Sequence Changes in a Minibinder Against YsnE

The target was the putative N-acetyltransferase YsnE from Bacillales.

Target sequence: MVRIEQVLPTDQHLRRLIQALDEDLLQRYDEENIYTIDLDHPDTLKTTFMVAYVDDTPAGCGAIRSLDADSVELKRFFVDSTYRRQGIAGKMLQALEQRAIEQGCQWIRLETGAEQFEATAFYERNGYYRIPVFADYKDDGISLCYEKKLDLDK

Starting binder sequence: MTRKEKLYIYLEVIQKEYPDMNEKELRLEFRRRRLKGPYEEKMIFLKEAEELARKKGKDTEGLEKFLFN

Folding the sequences together gives this model.
């Protein structure tokens, strides 16, 4: 049974999942090309974190953080490889999008690596489309940026 | 500064503390500080990087964001 929970940045399951994501990214990218969230930074008050559980085992995480009055950024989106292809990513994405809708945001944006083909295919299947780089991301062939318009009537 | 230039400011801060580290070792120590370091220690690290950047005549803008994001 998949259960999605909002958690605090101090949550130990969240911390272990984010650590695993960062370690995986550093096998593929140099430090200057990795974008993170520091869970001890005071600005995490503006970030909503979620953990997905499969039979009480943490299997994935994700976060949304405000970009401006109308939009959020999806960050730290990760499903443990053991749990992939079980629909967990889709359920987490829907929960995070619903949370953004509840905050009144019309837009959700993200960055992912150009070589993360499973991630880009996943986002495109879920209605995300390519946009120019946003925020501090560089148009350097390493980062691809996406957005989706959210239906506030849902 | 570019994100690579920001990285190298931080690597030089570490190198002043550990002059014998090669670049691979410096990058591993930066990685540890960025990903696992306590917030208070990261603030000290940031201040050292800002001071070094100022001595080089570099803009300090973005050093904090790079370290924490």
């Amino acid at each position: 049974m998949v259960r999605i929970e909002q958690v605090l940045p101090t949550d130990q399951h969240l911390r272990r999942l984010i650590q695993a994501l960062d370690e995986d990214l550093l096998q593929r990218y140099d430090e200057e090309n990795i974008y993170t969230i520091d869970l001890d930074h005071p600005d995490t008050l503006k970030t909503t974190f979620m953990v997905a559980y499969v039979d009480d085992t943490p299997a994935g995480c994700g976060a949304i953080r405000s970009l401006d009055a109308d939009s959020v950024e999806l960050k730290r989106f990760f499903v443990d490889s053991t749990y992939r292809r079980q629909g967990i990513a889709g359920k987490m994405l829907q929960a995070l999008e619903q949370r953004a809708i509840e905050q009144g945001c019309q837009w959700i944006r993200l960055e992912t690596g150009a070589e993360q083909f499973e991630a880009t295919a996943f986002y495109e299947r879920n209605g995300y489309y390519r946009i120019p780089v946003f925020a501090d991301y560089k148009d350097d062939g390493i980062s691809l940026c996406y957005e989706k318009k959210l239906d506030l009537d849902k | 500064m570019t994100r690579k230039e920001k990285l190298y400011i931080y690597l030089e801060v570490i190198q002043k503390e550990y002059p014998d580290m090669n670049e691979k070792e410096l990058r591993l120590e930066f990685r540890r500080r960025r990903l696992k370091g306590p917030y208070e220690e990261k603030m000290i690290f940031l201040k050292e990087a800002e001071e070094l950047a100022r001595k080089k005549g570099k803009d300090t803008e973005g050093l904090e964001k790079f370290l924490f994001n």

All structures and all effects on binding described here were computed, not measured.

1. According to the prediction, the K4R/F30Y/K36D/F66E design bound far more weakly than the starting binder, which remained the reference. Binder Lys4 and Phe66 had rested against target Glu32, and Phe30 against target Glu31, while Lys36 only grazed the target. The new design could not be placed reliably. F66E and K36D may have introduced repulsion from this acidic surface, although no substitution was tested alone.

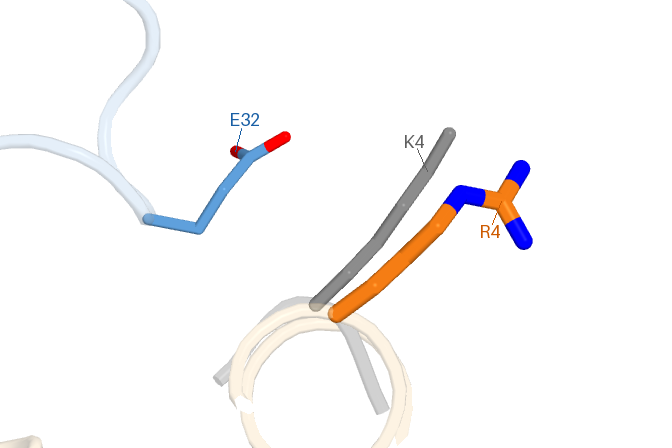
K4R beside target Glu32, overlaid on the earlier design's pose, with the old side chain gray, the new one orange and target residues blue. Each close-up shows one of several predicted models, with close polar atoms joined by dashes; the text counts only contacts that most of the models share.

2. In the R3F/R27V design, predicted recognition of the target was much poorer than in the reference. Binder Arg3 had hydrogen-bonded to the backbone of target Glu32 and Ile34 and lain against Tyr35, while binder Arg27 formed salt bridges with target Glu31 and Glu32. Neither phenylalanine nor valine has a charged or hydrogen-bonding side chain, which may explain why no dependable pose emerged.

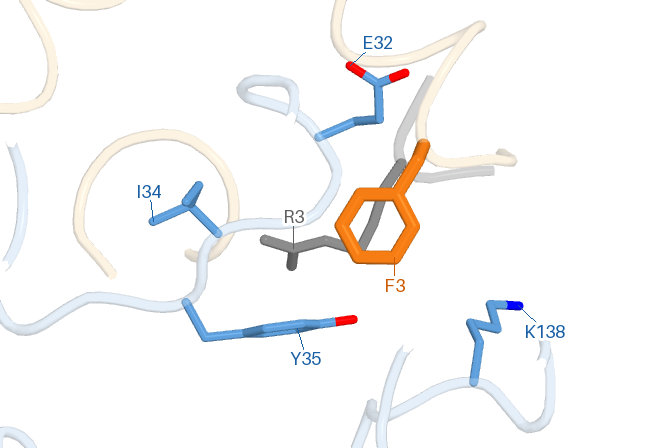
R3F overlaid on the earlier pose, with target Glu32, Ile34, Tyr35 and Lys138.

3. With K4E/L35M/F68M included, the binder was predicted to fall far short of the reference. Binder Lys4 had touched target Glu32, Leu35 had touched target Asp22, and Phe68 had lain against target Asp38 and His41. The new pose was uncertain. Both methionines preserved hydrophobic character, whereas K4E reversed a charge beside a target carboxylate, making it a plausible but unproven cause.

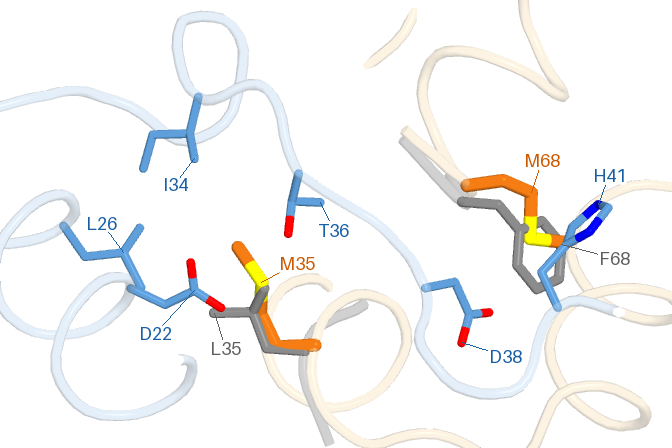
F68M and L35M with target Asp22, Leu26, Ile34, Thr36, Asp38 and His41.

4. The K36T/N69Q design was expected to bind about as tightly as the reference, which was retained. Binder Lys36 had only brushed target Gln19 and Glu23, and threonine made no lasting contact. At the binder's C-terminus, Gln69 reproduced the backbone hydrogen bond of Asn69 to target Thr36 and its hydrogen bond to target Arg65. Lengthening the amide side chain apparently changed little.

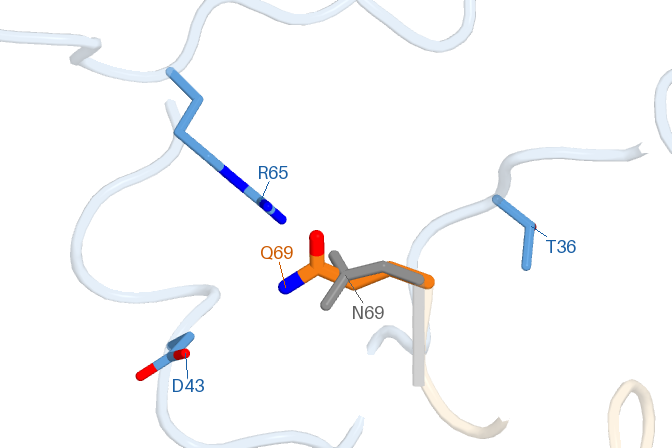
N69Q with target Thr36, Asp43 and Arg65.

5. The computed affinity of the R31D/L35V/K36G design came out far behind that of the reference. Binder Arg31 had lain against target Leu26 and paired with target Glu31, so aspartate put a negative charge where a positive one had been complementary. Valine shortened the side chain facing target Asp22, and glycine may have loosened the binder's second helix. The model gave no trustworthy pose with which to weigh these explanations.

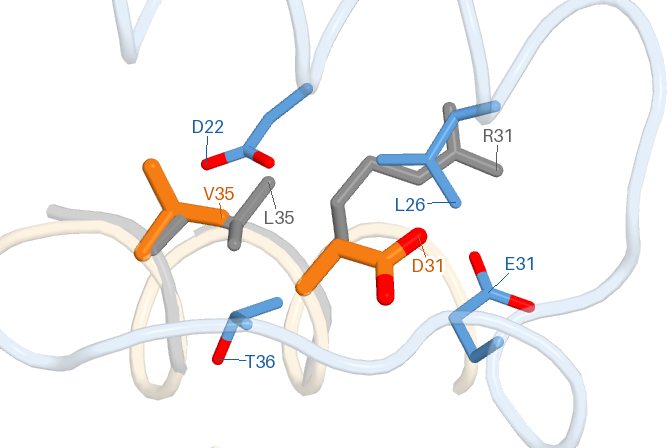
R31D and L35V overlaid on the earlier pose, with target Asp22, Leu26, Glu31 and Thr36.

6. For F30K/Y39N/F68H, binding was likely to be much looser than for the reference. Each substitution exchanged a large aromatic side chain for a more polar one. Binder Phe30 had contacted target Glu31, Tyr39 had covered target Asp40, His41 and Pro42, and Phe68 had met target Asp38 and His41. The binder's position became uncertain, perhaps because packing suffered at the interface or within its own fold.

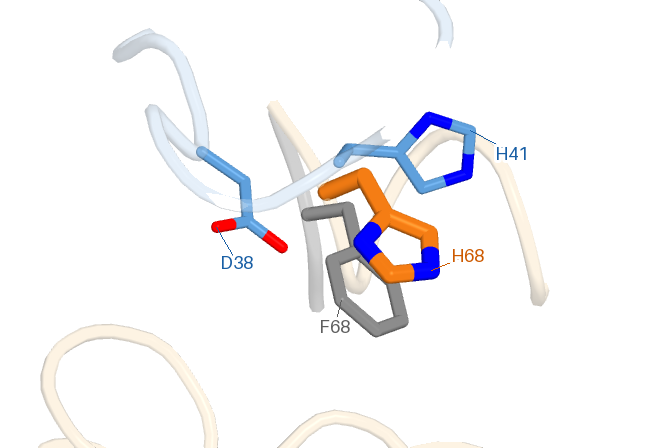
F68H with target Asp38 and His41.

7. The prediction had the R3Q/R34Y/L35I/Y39L design binding far less well than the reference. Binder Arg3 and Arg34 had both hydrogen-bonded to the backbone of the target segment from Glu31 to Ile34, and their replacement removed positive charge near its acidic residues. The side chains facing target Asp22 and the Asp40 to Pro42 stretch also changed shape. No reliable complex was obtained, and the loss could not be assigned to one position.

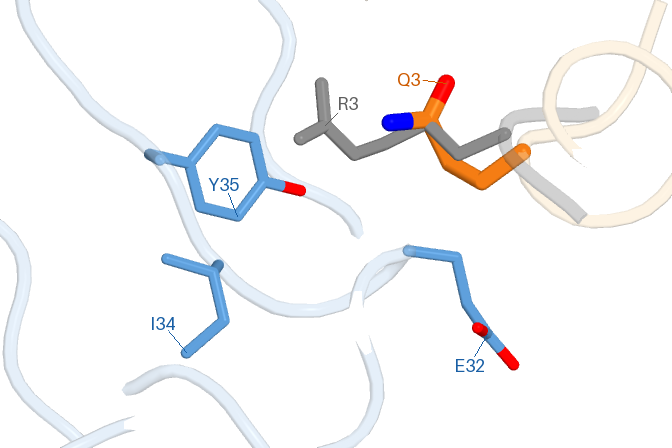
R3Q overlaid on the earlier pose, with target Glu32, Ile34 and Tyr35.

8. In the K36T/F68M/N69Q design, modelled recognition was about equal to that of the reference, which again stood. Binder Met68 kept the backbone hydrogen bond to target Asp38 and the contact with His41, but no longer packed against Asp38. Binder Gln69 stayed bonded to the backbone of target Thr36 and turned from target Arg65 toward His41 and Asp43. Since only F68M distinguished this design from design 4, that substitution appeared roughly neutral here.

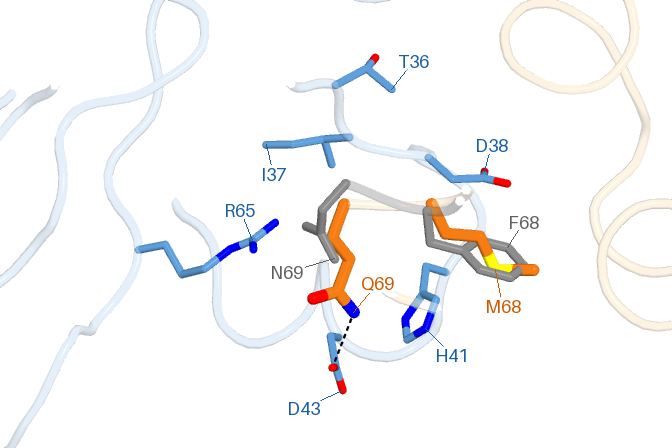
N69Q and F68M with target Thr36, Ile37, Asp38, His41, Asp43 and Arg65.

9. Carrying L35Y/Y39K/K65L, the binder was predicted to underperform the reference. Binder Lys65 had formed a salt bridge with target Asp136, which leucine could not supply. Tyrosine added bulk opposite target Asp22, and lysine replaced the ring that had lain across target Asp40, His41 and Pro42. Any of these might have contributed, as the new binding mode was unresolved.

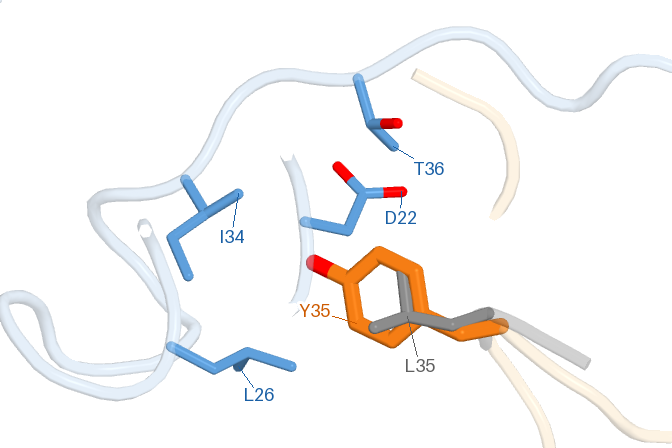
L35Y with target Asp22, Leu26, Ile34 and Thr36.

10. One would expect the F68M/N69M design to bind much more tightly than the reference, and it became the new reference. Both binder methionines kept the backbone hydrogen bonds to target Thr36 and Asp38. Met68 touched target His41, while Met69 gave up the bond to target Arg65, packed against His41 and Asp43, and hydrogen-bonded through its backbone to target Lys75. Elsewhere, binder Arg3 gained a salt bridge to target Glu111 and shifted a backbone contact from Ile34 to Asn33, and binder Lys4 left target Glu32. Comparison with design 8 suggested that nonpolar packing at position 69 was valuable, although that design also contained K36T.

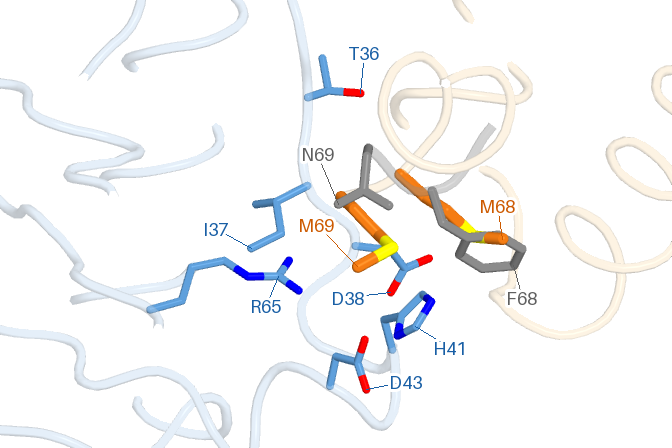
N69M and F68M with target Thr36, Ile37, Asp38, His41, Asp43 and Arg65.

11. The predicted affinity of the R3K/L7F/K58Y/D59E design came out ahead of the reference, and all four substitutions were carried forward. Binder Lys3 kept the salt bridge to target Glu111, the hydrogen bond to Ser143 and contacts with Asn33 and Tyr35, but lost those with Glu32, Asp140 and Ile142. Binder Phe7 met target Glu31 and Glu32 as leucine had, perhaps over a broader surface. Positions 58 and 59 had no steady contact before or after. Binder Arg34 gained a hydrogen bond to target Thr36, while Arg27 lost its salt bridge to target Glu31. These mixed changes did not clearly explain the gain.

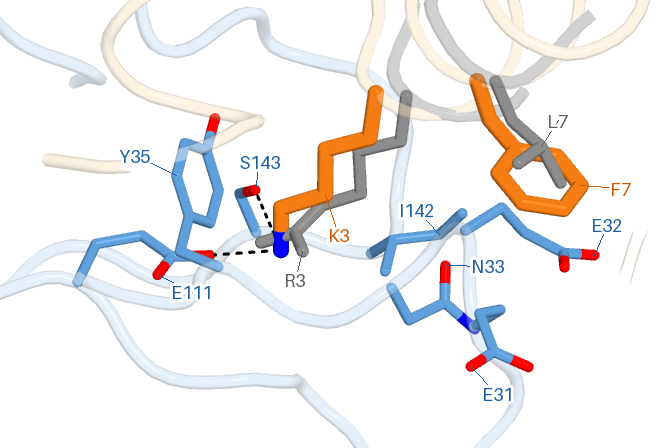
R3K and L7F with target Glu31, Glu32, Asn33, Tyr35, Glu111, Ile142 and Ser143.

12. R31K/M43K/E51R likely bound more tightly than the reference, according to the model, and replaced it. Binder Lys31 stayed against target Leu26 but left Glu31, with which binder Arg27 paired once more. Binder Lys6 gained a hydrogen bond to target Tyr35, while Arg34 lost its bond to target Thr36. Positions 43 and 51, in the third helix, made no persistent target contact. Their added positive charge may have favored the acidic target at a distance, although this was not tested separately.

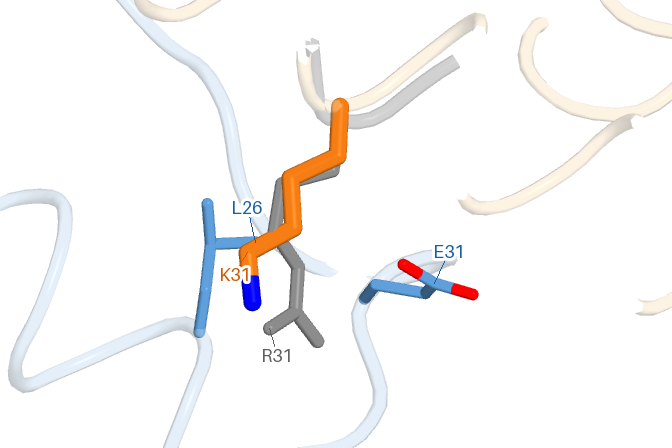
R31K with target Leu26 and Glu31.

13. By prediction, the M1P/T2S/K36R/M68Y design bound far more weakly than the reference. Binder Met1 and Lys36 had been marginal contacts, and Thr2 had touched target Lys138. Binder Met68 had lain against target His41, with its backbone bonded to Thr36 and Asp38. A rigid, hydroxyl-bearing ring may have fitted poorly there, but the pose was too uncertain to show this or to exclude effects of the other substitutions.

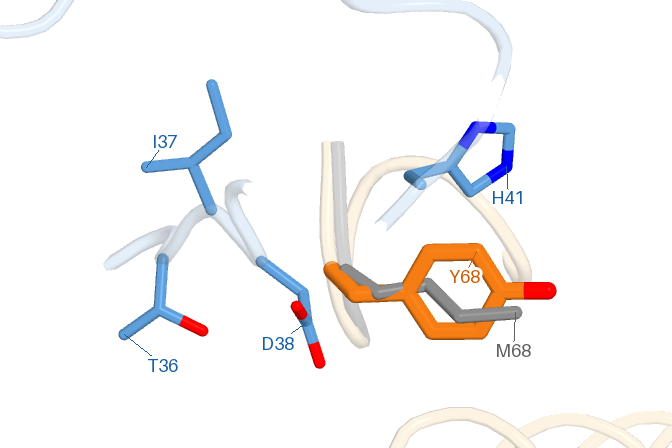
M68Y with target Thr36, Ile37, Asp38 and His41.

14. In the K6I/F7L/D20E/M68F design, computed recognition was far poorer than in the reference. Binder Lys6 had hydrogen-bonded to target Tyr35 and formed a salt bridge with Asp136, both impossible for an isoleucine side chain. Binder Asp20 had no steady target contact, and Leu7 and Phe68 restored residues that the starting binder had accommodated. K6I was therefore a reasonable suspect, though unconfirmed in the absence of a credible pose.

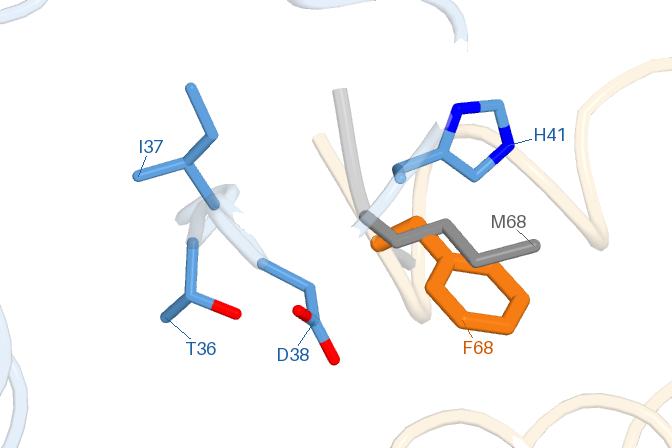
M68F with target Thr36, Ile37, Asp38 and His41.

15. With L35P/K65A present, the binder was predicted to lag far behind the reference. Binder Lys65 had formed salt bridges with target Glu73 and Asp136, hydrogen-bonded to Tyr137 and rested on Tyr35, despite the nearby positive charges of target Arg65 and Lys75. Alanine was too short to replace it. Binder Leu35 had contacted target Asp22 and Leu26, and proline probably distorted its helix. Either change could have accounted for the lack of a settled pose.

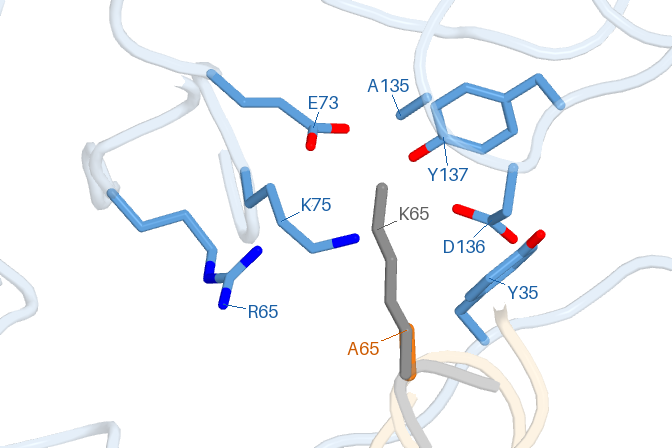
K65A overlaid on the earlier pose, with target Tyr35, Arg65, Glu73, Lys75, Ala135, Asp136 and Tyr137.

16. The F7A/M68L design was expected to bind more weakly than the reference and was not kept. Binder Leu68 preserved the backbone bonds to target Thr36 and Asp38 and the contact with His41. Binder Ala7 still touched target Glu32 but no longer reached Glu31. Binder Glu64 also left target His41, and new contacts from Lys31, Arg34 and Leu35 evidently did not compensate. Lost bulk at position 7 was a plausible cause, although it was not isolated.

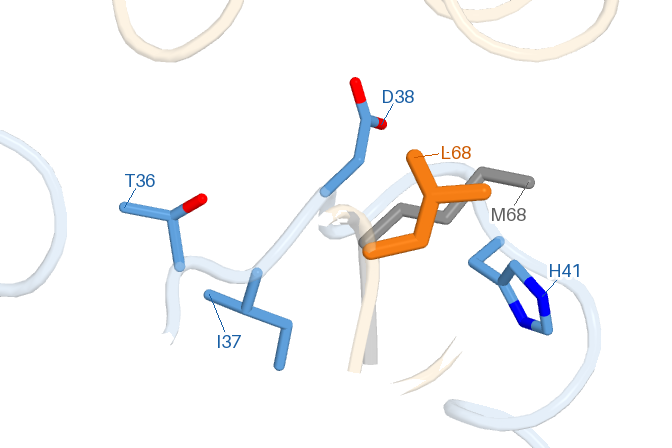
M68L with target Thr36, Ile37, Asp38 and His41.

Design 12 was the best overall, with a confidently modelled interface and much stronger predicted binding than the starting binder. It carried R3K/L7F/R31K/M43K/E51R/K58Y/D59E/F68M/N69M.

Final binder sequence: MTKKEKFYIYLEVIQKEYPDMNEKELRLEFKRRRLKGPYEEKKIFLKEAERLARKKGYETEGLEKFLMM

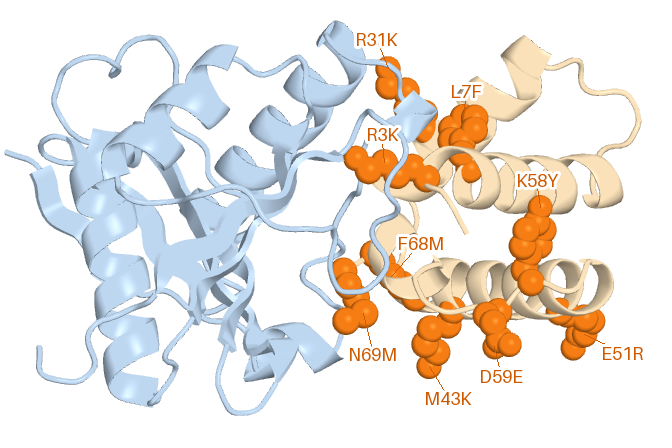
The final complex, with the target pale blue, the binder pale orange and side chains that differ from the start shown as orange spheres.

The predictions favored a binder that met this largely acidic surface with long, positively charged side chains. Binder Lys3 paired with target Glu111, Lys6 and Lys65 with Asp136, Arg27 with Glu31 and Glu32, and Lys42 with Asp38, while Arg34 bonded to the target backbone at Glu31 and Ile34. They also favored substantial packing groups: binder Phe7 against target Glu31 and Glu32, Leu35 and the aliphatic part of Lys31 against Leu26, Tyr39 across Asp40 to Pro42, and Phe66 against Glu32 and Tyr35. The largest gain came with methionines at binder positions 68 and 69, which packed on target His41 while the binder's tail paired with the backbone of Thr36 and Asp38.

The predictions disfavored designs that placed acidic residues opposite target Glu31 or Glu32, removed the positive charge at binder position 3, 6, 27, 34 or 65, shrank the side chain at 7, or replaced Leu35 or Tyr39. Because every design combined several substitutions, these preferences applied more securely to the combinations than to any single residue.